# Shaping a minibinder against a Panacea domain protein

Our target is a Panacea domain-containing protein from Dyella, and the sequence we use may be just one domain of it.

Here is the target: MFKPEKVAQVAAYLLRKEGRPAPYMKLLKLMYLADRESVRLYGDTLSGDRLVSMPHGPVLSLVYELMNGAREDDHWSRWIAARTAYDINTTAQSNHWDLDELSGPDREILDQTYARFGAMSQWDLRDWTHKNCQEWEDPNGSSFDIKPEKLFLALGVEEKEASERAEKYRERRSLDRVLSRYR

And here is the starting design, a minibinder of 64 residues: NEREIRYLEARLSELEAEKDEVQALYNEAIKQGGDEELIKELGRMLHILKDEIDEAQSKLRKAQ

The site is mostly helical. One part is the target's C-terminal stretch, from K168 to R183, where charged side chains surround L175, V178 and L179. The other is a patch around target Y42, P105 and E108. The start of the binder's helix 1 meets that patch, while the rest of helix 1 and helix 2 face the C-terminal stretch.

Every structure and binding effect we discuss is a computed prediction, and none has been measured. Each variant is a single edit to the best design so far, which we call the incumbent.

## Helix 1 beside the target's C-terminal stretch

We begin with R to E at position 11, on helix 1. The binder's arginine sits close to target R172, positive charge beside positive charge. When this edit is modeled, the complex is strongly destabilized, and the starting design stays the incumbent. No reliable binding pose emerges, so we have no new contacts to inspect. Perhaps another acid is unwelcome on a helix that already carries E14 and E18, but that is a guess.

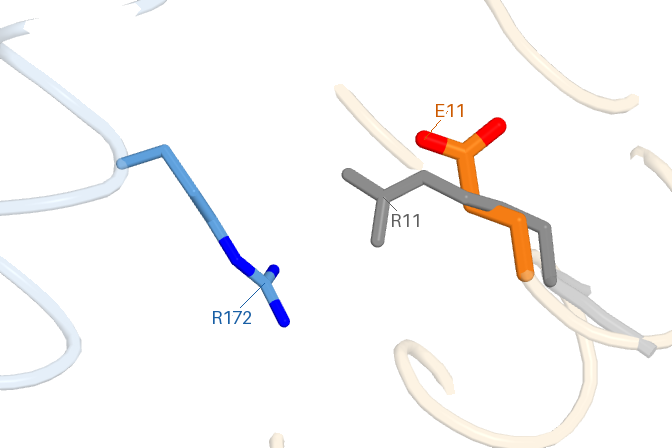
The binder's R to E edit at position 11 beside target R172, with the old side chain gray, the new one orange and target residues blue. The close-ups each come from a single predicted structure, whose polar contacts are dashed; only those that persist from model to model count as bonds in the text.

Next is V to F at position 22, also on helix 1, where the valine only grazes target L179. The predicted outlook for binding is neutral, and we keep the valine. The ring lies against target L175, V178 and L179, and binder I48 now rests on target E171. The contacts don't explain why this extra packing brings no gain.

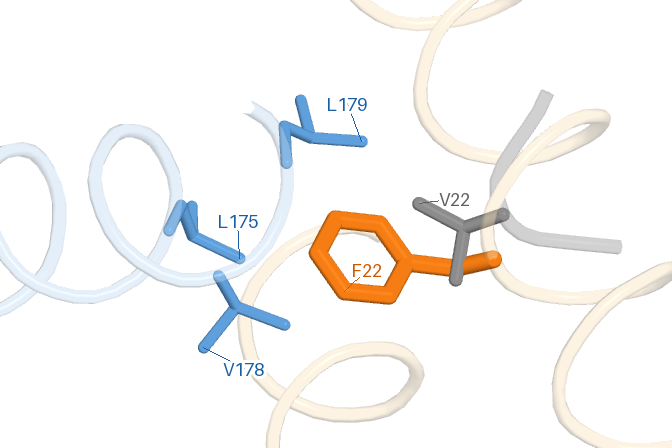
V to F at binder position 22, with target L175, V178 and L179.

Now take E to D at position 18. This glutamate forms a salt bridge with target R172 and packs against target L179, though it also lies near the like-charged target D176. The variant is predicted to bind more loosely than the incumbent. The aspartate gives up those contacts and touches target M1, while binder E14 pairs with target K6 and binder L38 meets target Y182. Aspartate is one methylene shorter, so it probably cannot both reach the arginine and cover the leucine.

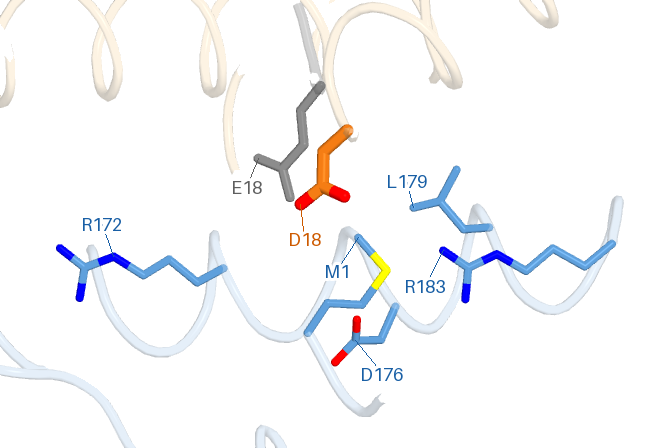
E to D at binder position 18, with target M1, R172, D176, L179 and R183.

## Along helix 2

On helix 2, we try I to F at position 48, where the isoleucine makes only a glancing contact with target E171. The predicted effect on binding is positive, and this variant becomes the incumbent. The phenylalanine packs against target K168, E171, R172 and L175. Elsewhere, binder R3 gains contact with target P105, and binder E52 loses its salt bridge to target R172. Remember that long charged side chains have hydrocarbon stems. Together with the leucine, these likely form a shelf that the ring covers better than isoleucine can.

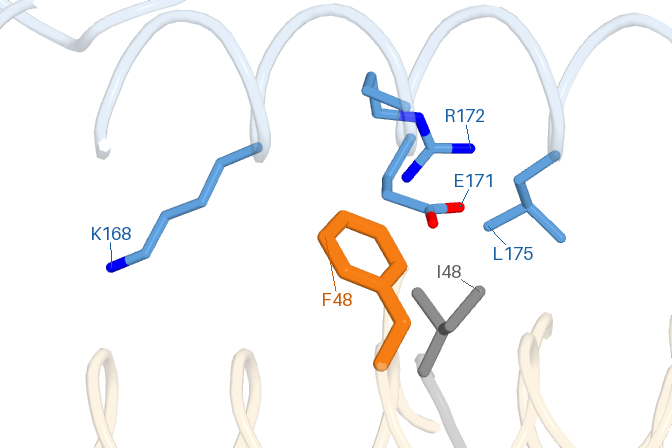
I to F at binder position 48, with target K168, E171, R172 and L175.

Then comes L to W at position 38, near the start of helix 2, where the leucine just brushes target Y182. With this edit, the binder is expected to hold the target about as firmly, so leucine stays. The tryptophan does settle against target V178 and Y182. This may be an exposed rim of the site, where added contact is worth little.

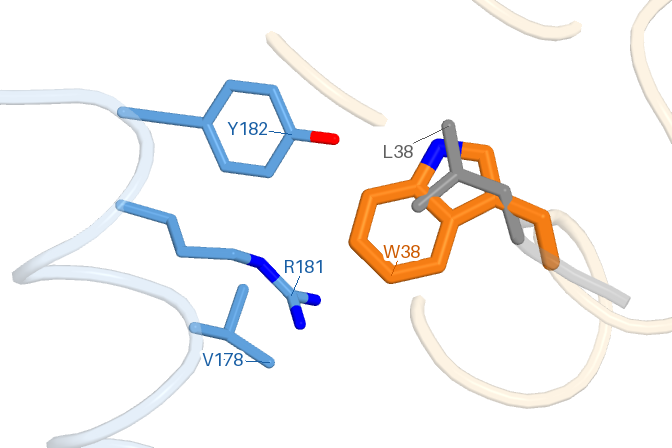
L to W at binder position 38, with target V178, R181 and Y182.

Toward the other end of the helix, we have E to I at position 55. The glutamate makes a salt bridge with target K168. The modeled effect on binding is detrimental, and the edit is dropped. Isoleucine hardly reaches that lysine, which pairs with binder E52 instead. We have apparently traded a well-placed charge for a nonpolar group with little to pack against, and the substitute bridge does not make up for it.

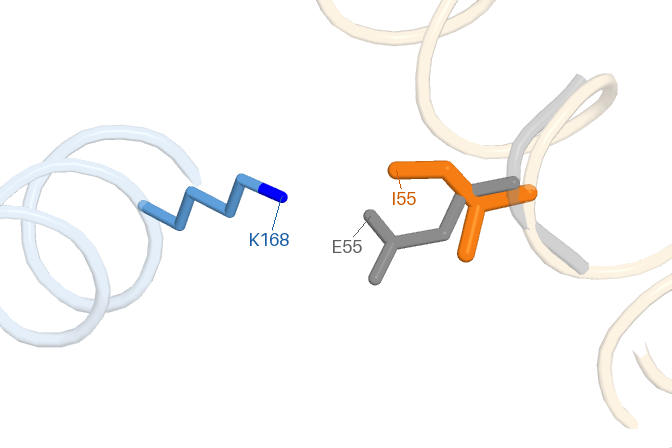
E to I at binder position 55, with target K168.

## The Y42 patch and the surface around V178

Back on helix 1, consider Y to I at position 7. The tyrosine rests on target Y42 and P105. When the isoleucine is modeled, the complex is greatly destabilized, so we keep the tyrosine. The new side chain touches target L41, Y42 and E108, and the contacts around it rearrange. Binder A10 takes up target P105, binder R11 meets target Y42, and binder V22 meets target L179. Meanwhile, binder R3 lets go of target P105 and E108, and binder E21 no longer packs on target L179. Aromatic rings sit well against tyrosine and proline, and this one probably helps seat the whole helix.

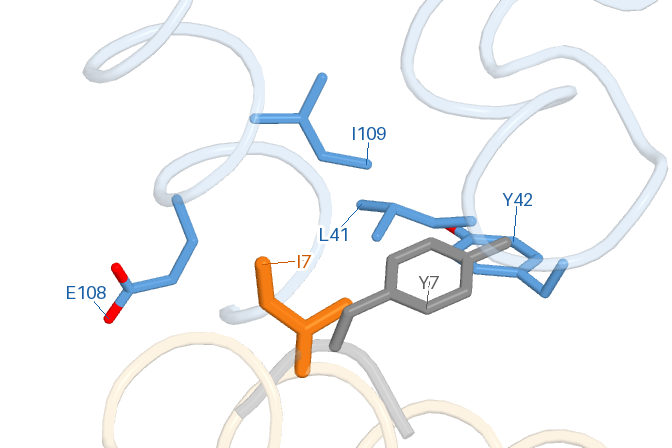
Y to I at binder position 7, with the old binder laid onto the new pose and target L41, Y42, E108 and I109 drawn.

On helix 2, we turn to L to K at position 42, where the binder's leucine lightly touches target V178. The predicted outlook for binding is negative, and the incumbent stands. The lysine ends up near target R181, so repulsion between positive charges is the likely cost.

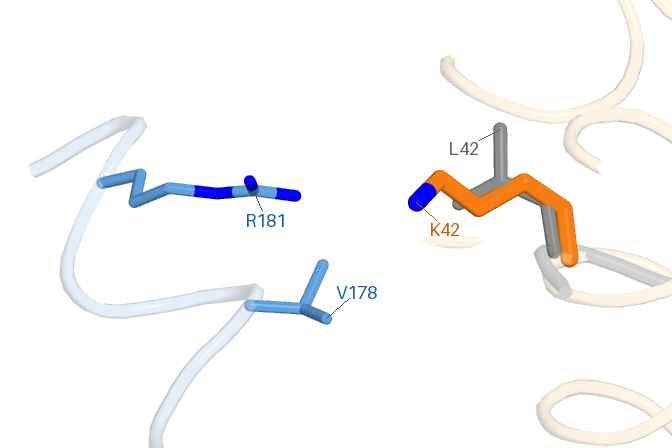
L to K at binder position 42, with target V178 and R181.

One turn along is M to L at position 45. In the incumbent, the methionine packs against target S174, L175 and V178. This variant is predicted to bind more tightly, and it becomes the incumbent. The leucine touches the very same residues, so the contacts alone don't explain the gain. It may fit more snugly, or, being less flexible than methionine, give up less freedom on binding.

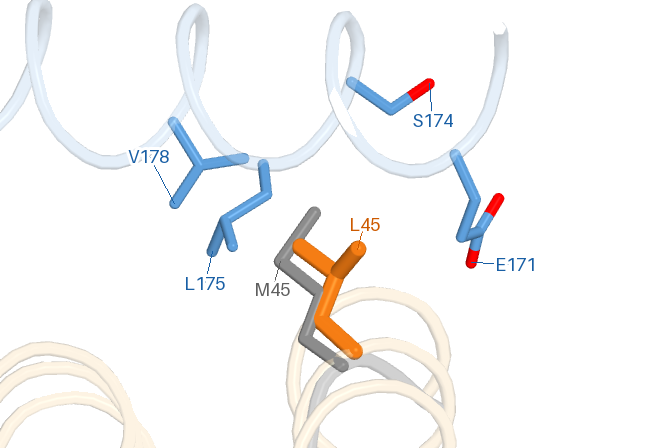
M to L at binder position 45, with target E171, S174, L175 and V178.

## The ends of helix 1 and the start of helix 2

Now for R to M at position 3, at the start of helix 1. The arginine both packs against target E108 and forms a salt bridge with it. The computed effect on binding is positive, and we carry M3 forward along with L45 and F48. The methionine lies across target G104, P105 and E108, and over on helix 2, binder E41 gains a salt bridge with target R177. Glycine and proline offer a largely nonpolar surface, and covering it seems to be worth more than the exposed charge pair.

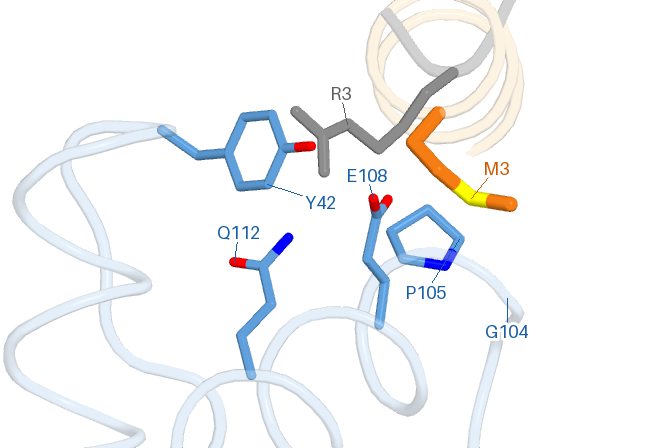
R to M at binder position 3, with target Y42, G104, P105, E108 and Q112.

Farther down that helix, we try E to D at position 21. The glutamate packs against target L179 and pairs with target R183. With aspartate, the binder is predicted to hold the target about as firmly, and the incumbent is unchanged. The packing goes, but the salt bridge survives. Unlike at position 18, the shorter acid still reaches its partner, perhaps because that arginine sits at the target's mobile chain end.

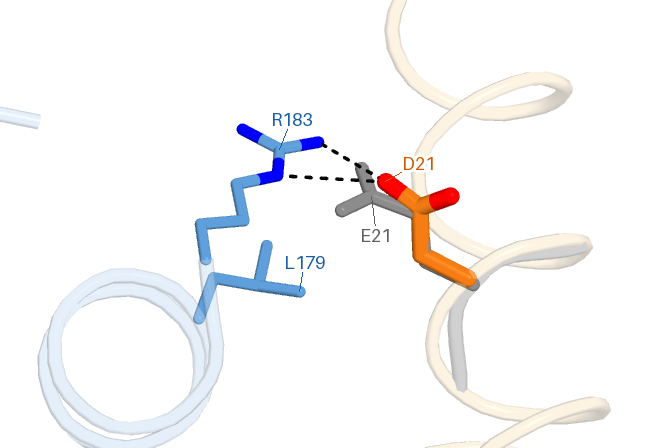
E to D at binder position 21, with target L179 and R183.

Next we make E to A at position 41 on helix 2, the glutamate that pairs with target R177. The modeled effect on binding is severely detrimental, and the glutamate stays. The binder shifts its pose, with the alanine against target V178 and L179. Binder M3 loses its hold on target G104, P105 and E108. Binder R6 now pairs with target E108, binder A10 meets target P105, and binder E14 comes near the like-charged target D106. A long polar side chain here may keep the binder in register, whereas a small nonpolar one lets it slide.

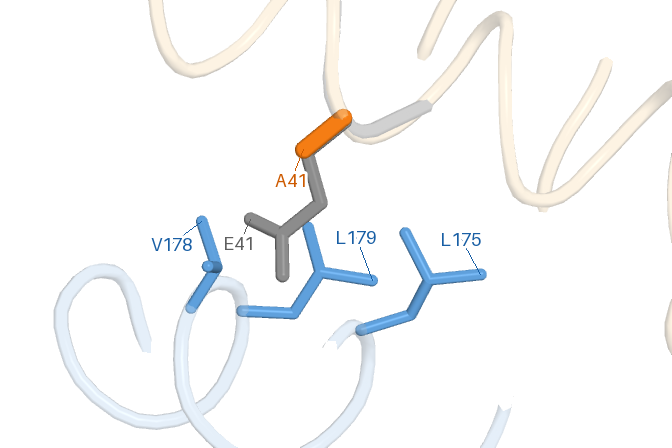
E to A at binder position 41, with the old binder laid onto the new pose and target L175, V178 and L179 drawn.

We return to the binder's N-terminus for M to W at position 3, where the methionine covers target G104, P105 and E108. When tryptophan is modeled, the stability of the complex is essentially unaffected, so methionine remains. The ring covers the same residues, suggesting a patch that accepts either nonpolar shape without rewarding bulk. Notice that the bridge from binder E41 to target R177 disappears at no evident cost. Losing that bridge is therefore unlikely to be the whole story of the alanine variant.

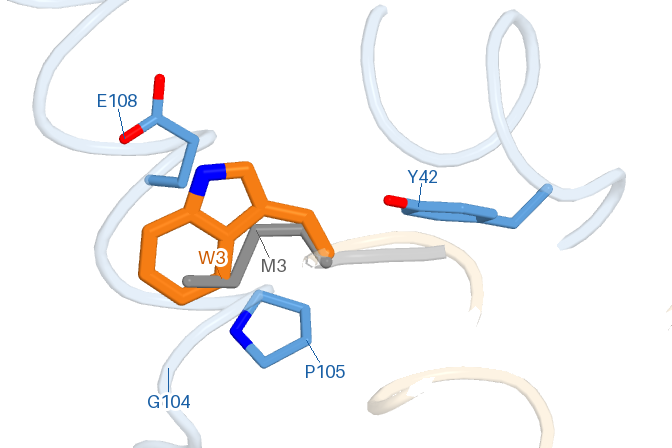
M to W at binder position 3, with target Y42, G104, P105 and E108.

L to W at position 38 now comes up again, this time alongside M3, L45 and F48. The leucine still only skims target Y182. The predicted outlook for binding is neutral, and we leave the leucine in place. Tryptophan again packs against target V178 and Y182, while binder E41 loses its bridge to target R177. In both backgrounds, more contact at this rim brings no net benefit.

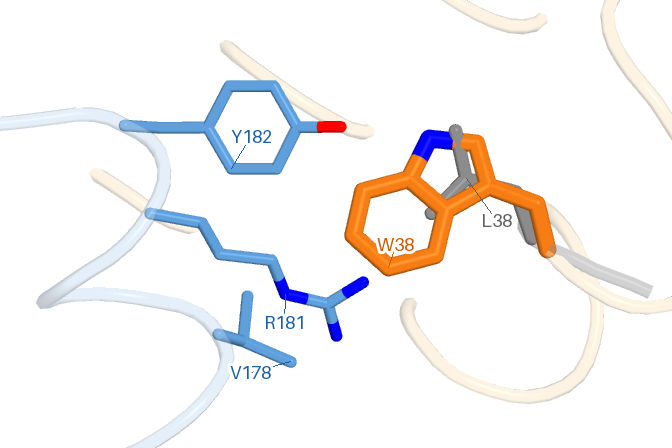
L to W at binder position 38 in the updated background, with target V178, R181 and Y182.

## Positions facing R172, Y42 and L175

Here is R to Y at position 11. In the current incumbent, this arginine has no persistent contact with the target. The variant is predicted to bind on a par with the incumbent and is not carried forward. The tyrosine just grazes target R172, and binder E52 picks up a salt bridge with target K168. So a positive charge seems dispensable here, and the earlier trouble more likely came from adding the acid.

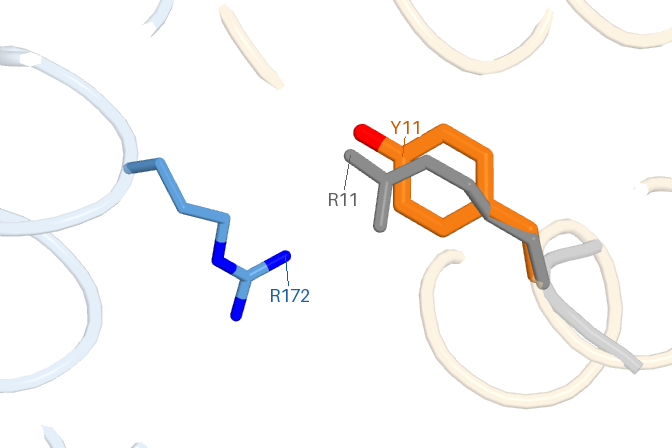
R to Y at binder position 11, with target R172.

One turn back, we try Y to V at position 7, replacing the ring that lies on target Y42 and P105. The predicted effect on binding is strongly negative, and tyrosine stays. Valine still touches both residues, but binder M3 loses target G104 and binder R6 loses target P105. As with isoleucine, a smaller, beta-branched side chain seems unable to hold the neighboring contacts in place. Such residues are also less suited to helices, which may add to the cost.

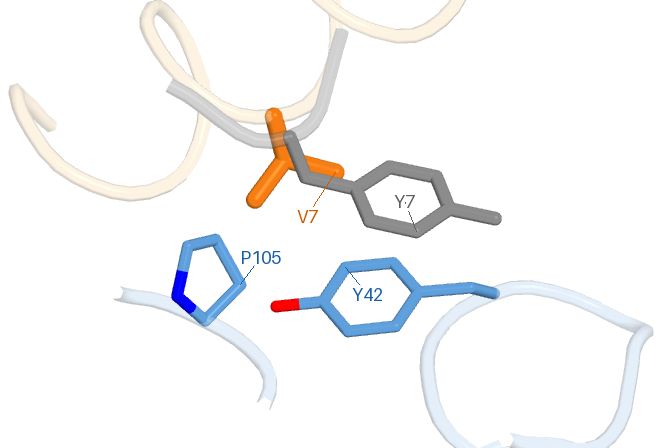
Y to V at binder position 7, with target Y42 and P105.

Close by is E to Q at position 4, where the glutamate has only marginal contact with target Y42. With this edit, the binder is expected to hold the target just about as firmly, and we keep the glutamate. Glutamine is equally marginal there, so the charge probably matters little. The bridge between binder E41 and target R177 again drops out.

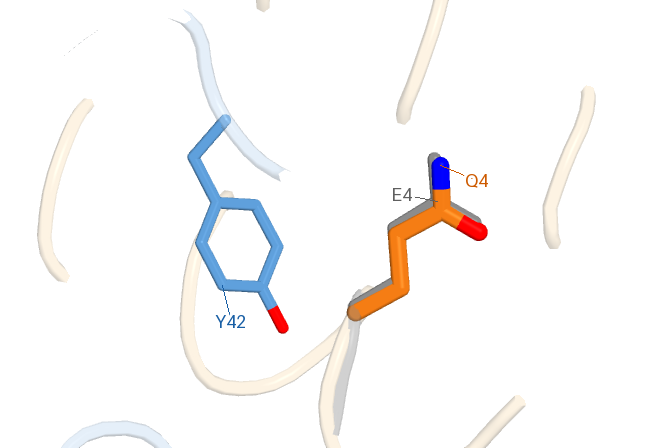
E to Q at binder position 4, with target Y42.

On helix 2, we take L to F at position 49, where the leucine packs against target L175. The modeled effect on binding is highly detrimental, and the incumbent holds. The ring still touches target L175, but binder L45 loses target S174, and binder E18 moves away from target D176 and L179. The likely reason is crowding, with a larger side chain pushing its neighbors out of position.

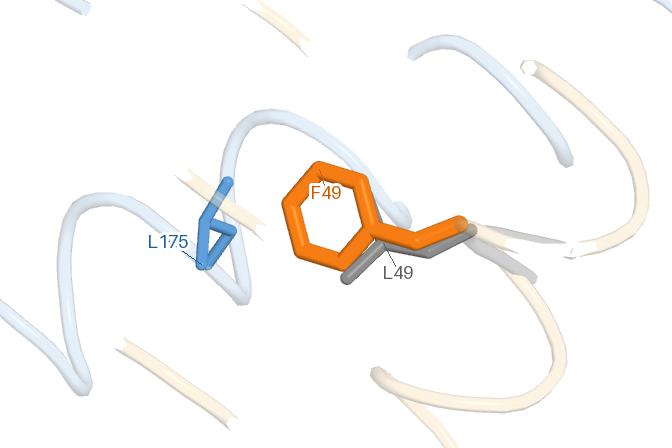
L to F at binder position 49, with target L175.

## What this target asks of a binder

The best design overall carries I to F at position 48, M to L at position 45 and R to M at position 3. It is predicted to bind far better than the starting design, with a confidently modeled interface.

Here is its sequence: NEMEIRYLEARLSELEAEKDEVQALYNEAIKQGGDEELIKELGRLLHFLKDEIDEAQSKLRKAQ

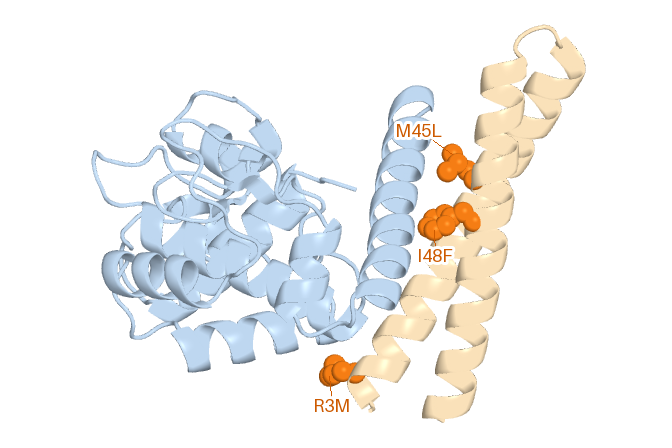
The whole final complex, with the target pale blue, the binder pale orange and the side chains that differ from the start as orange spheres.

At the patch around target Y42 and P105, the predictions favor tyrosine at binder position 7 and a nonpolar side chain, methionine or tryptophan, at position 3, with binder R6 also resting on the proline. Around target L175, they favor leucines at binder positions 45 and 49, and a phenylalanine at 48 lying over the stems of target K168, E171 and R172.

Around that packing, the models favor acids facing the target's basic residues. That means glutamate at binder position 18 for R172, at 41 near R177 and at 55 for K168, and either acid at 21 for R183. Binder R44 pairs with target E171 and binder L25 rests on target Y182, though neither position was varied.

The predictions argue against small branched residues at binder position 7, an acid at 11, a shorter acid at 18, alanine at 41, lysine at 42, phenylalanine at 49 and isoleucine at 55. Larger rings at 22 and 38 add contact without predicted benefit. What the models favor is nonpolar surface sized to its spot, bordered by charges that can reach their partners.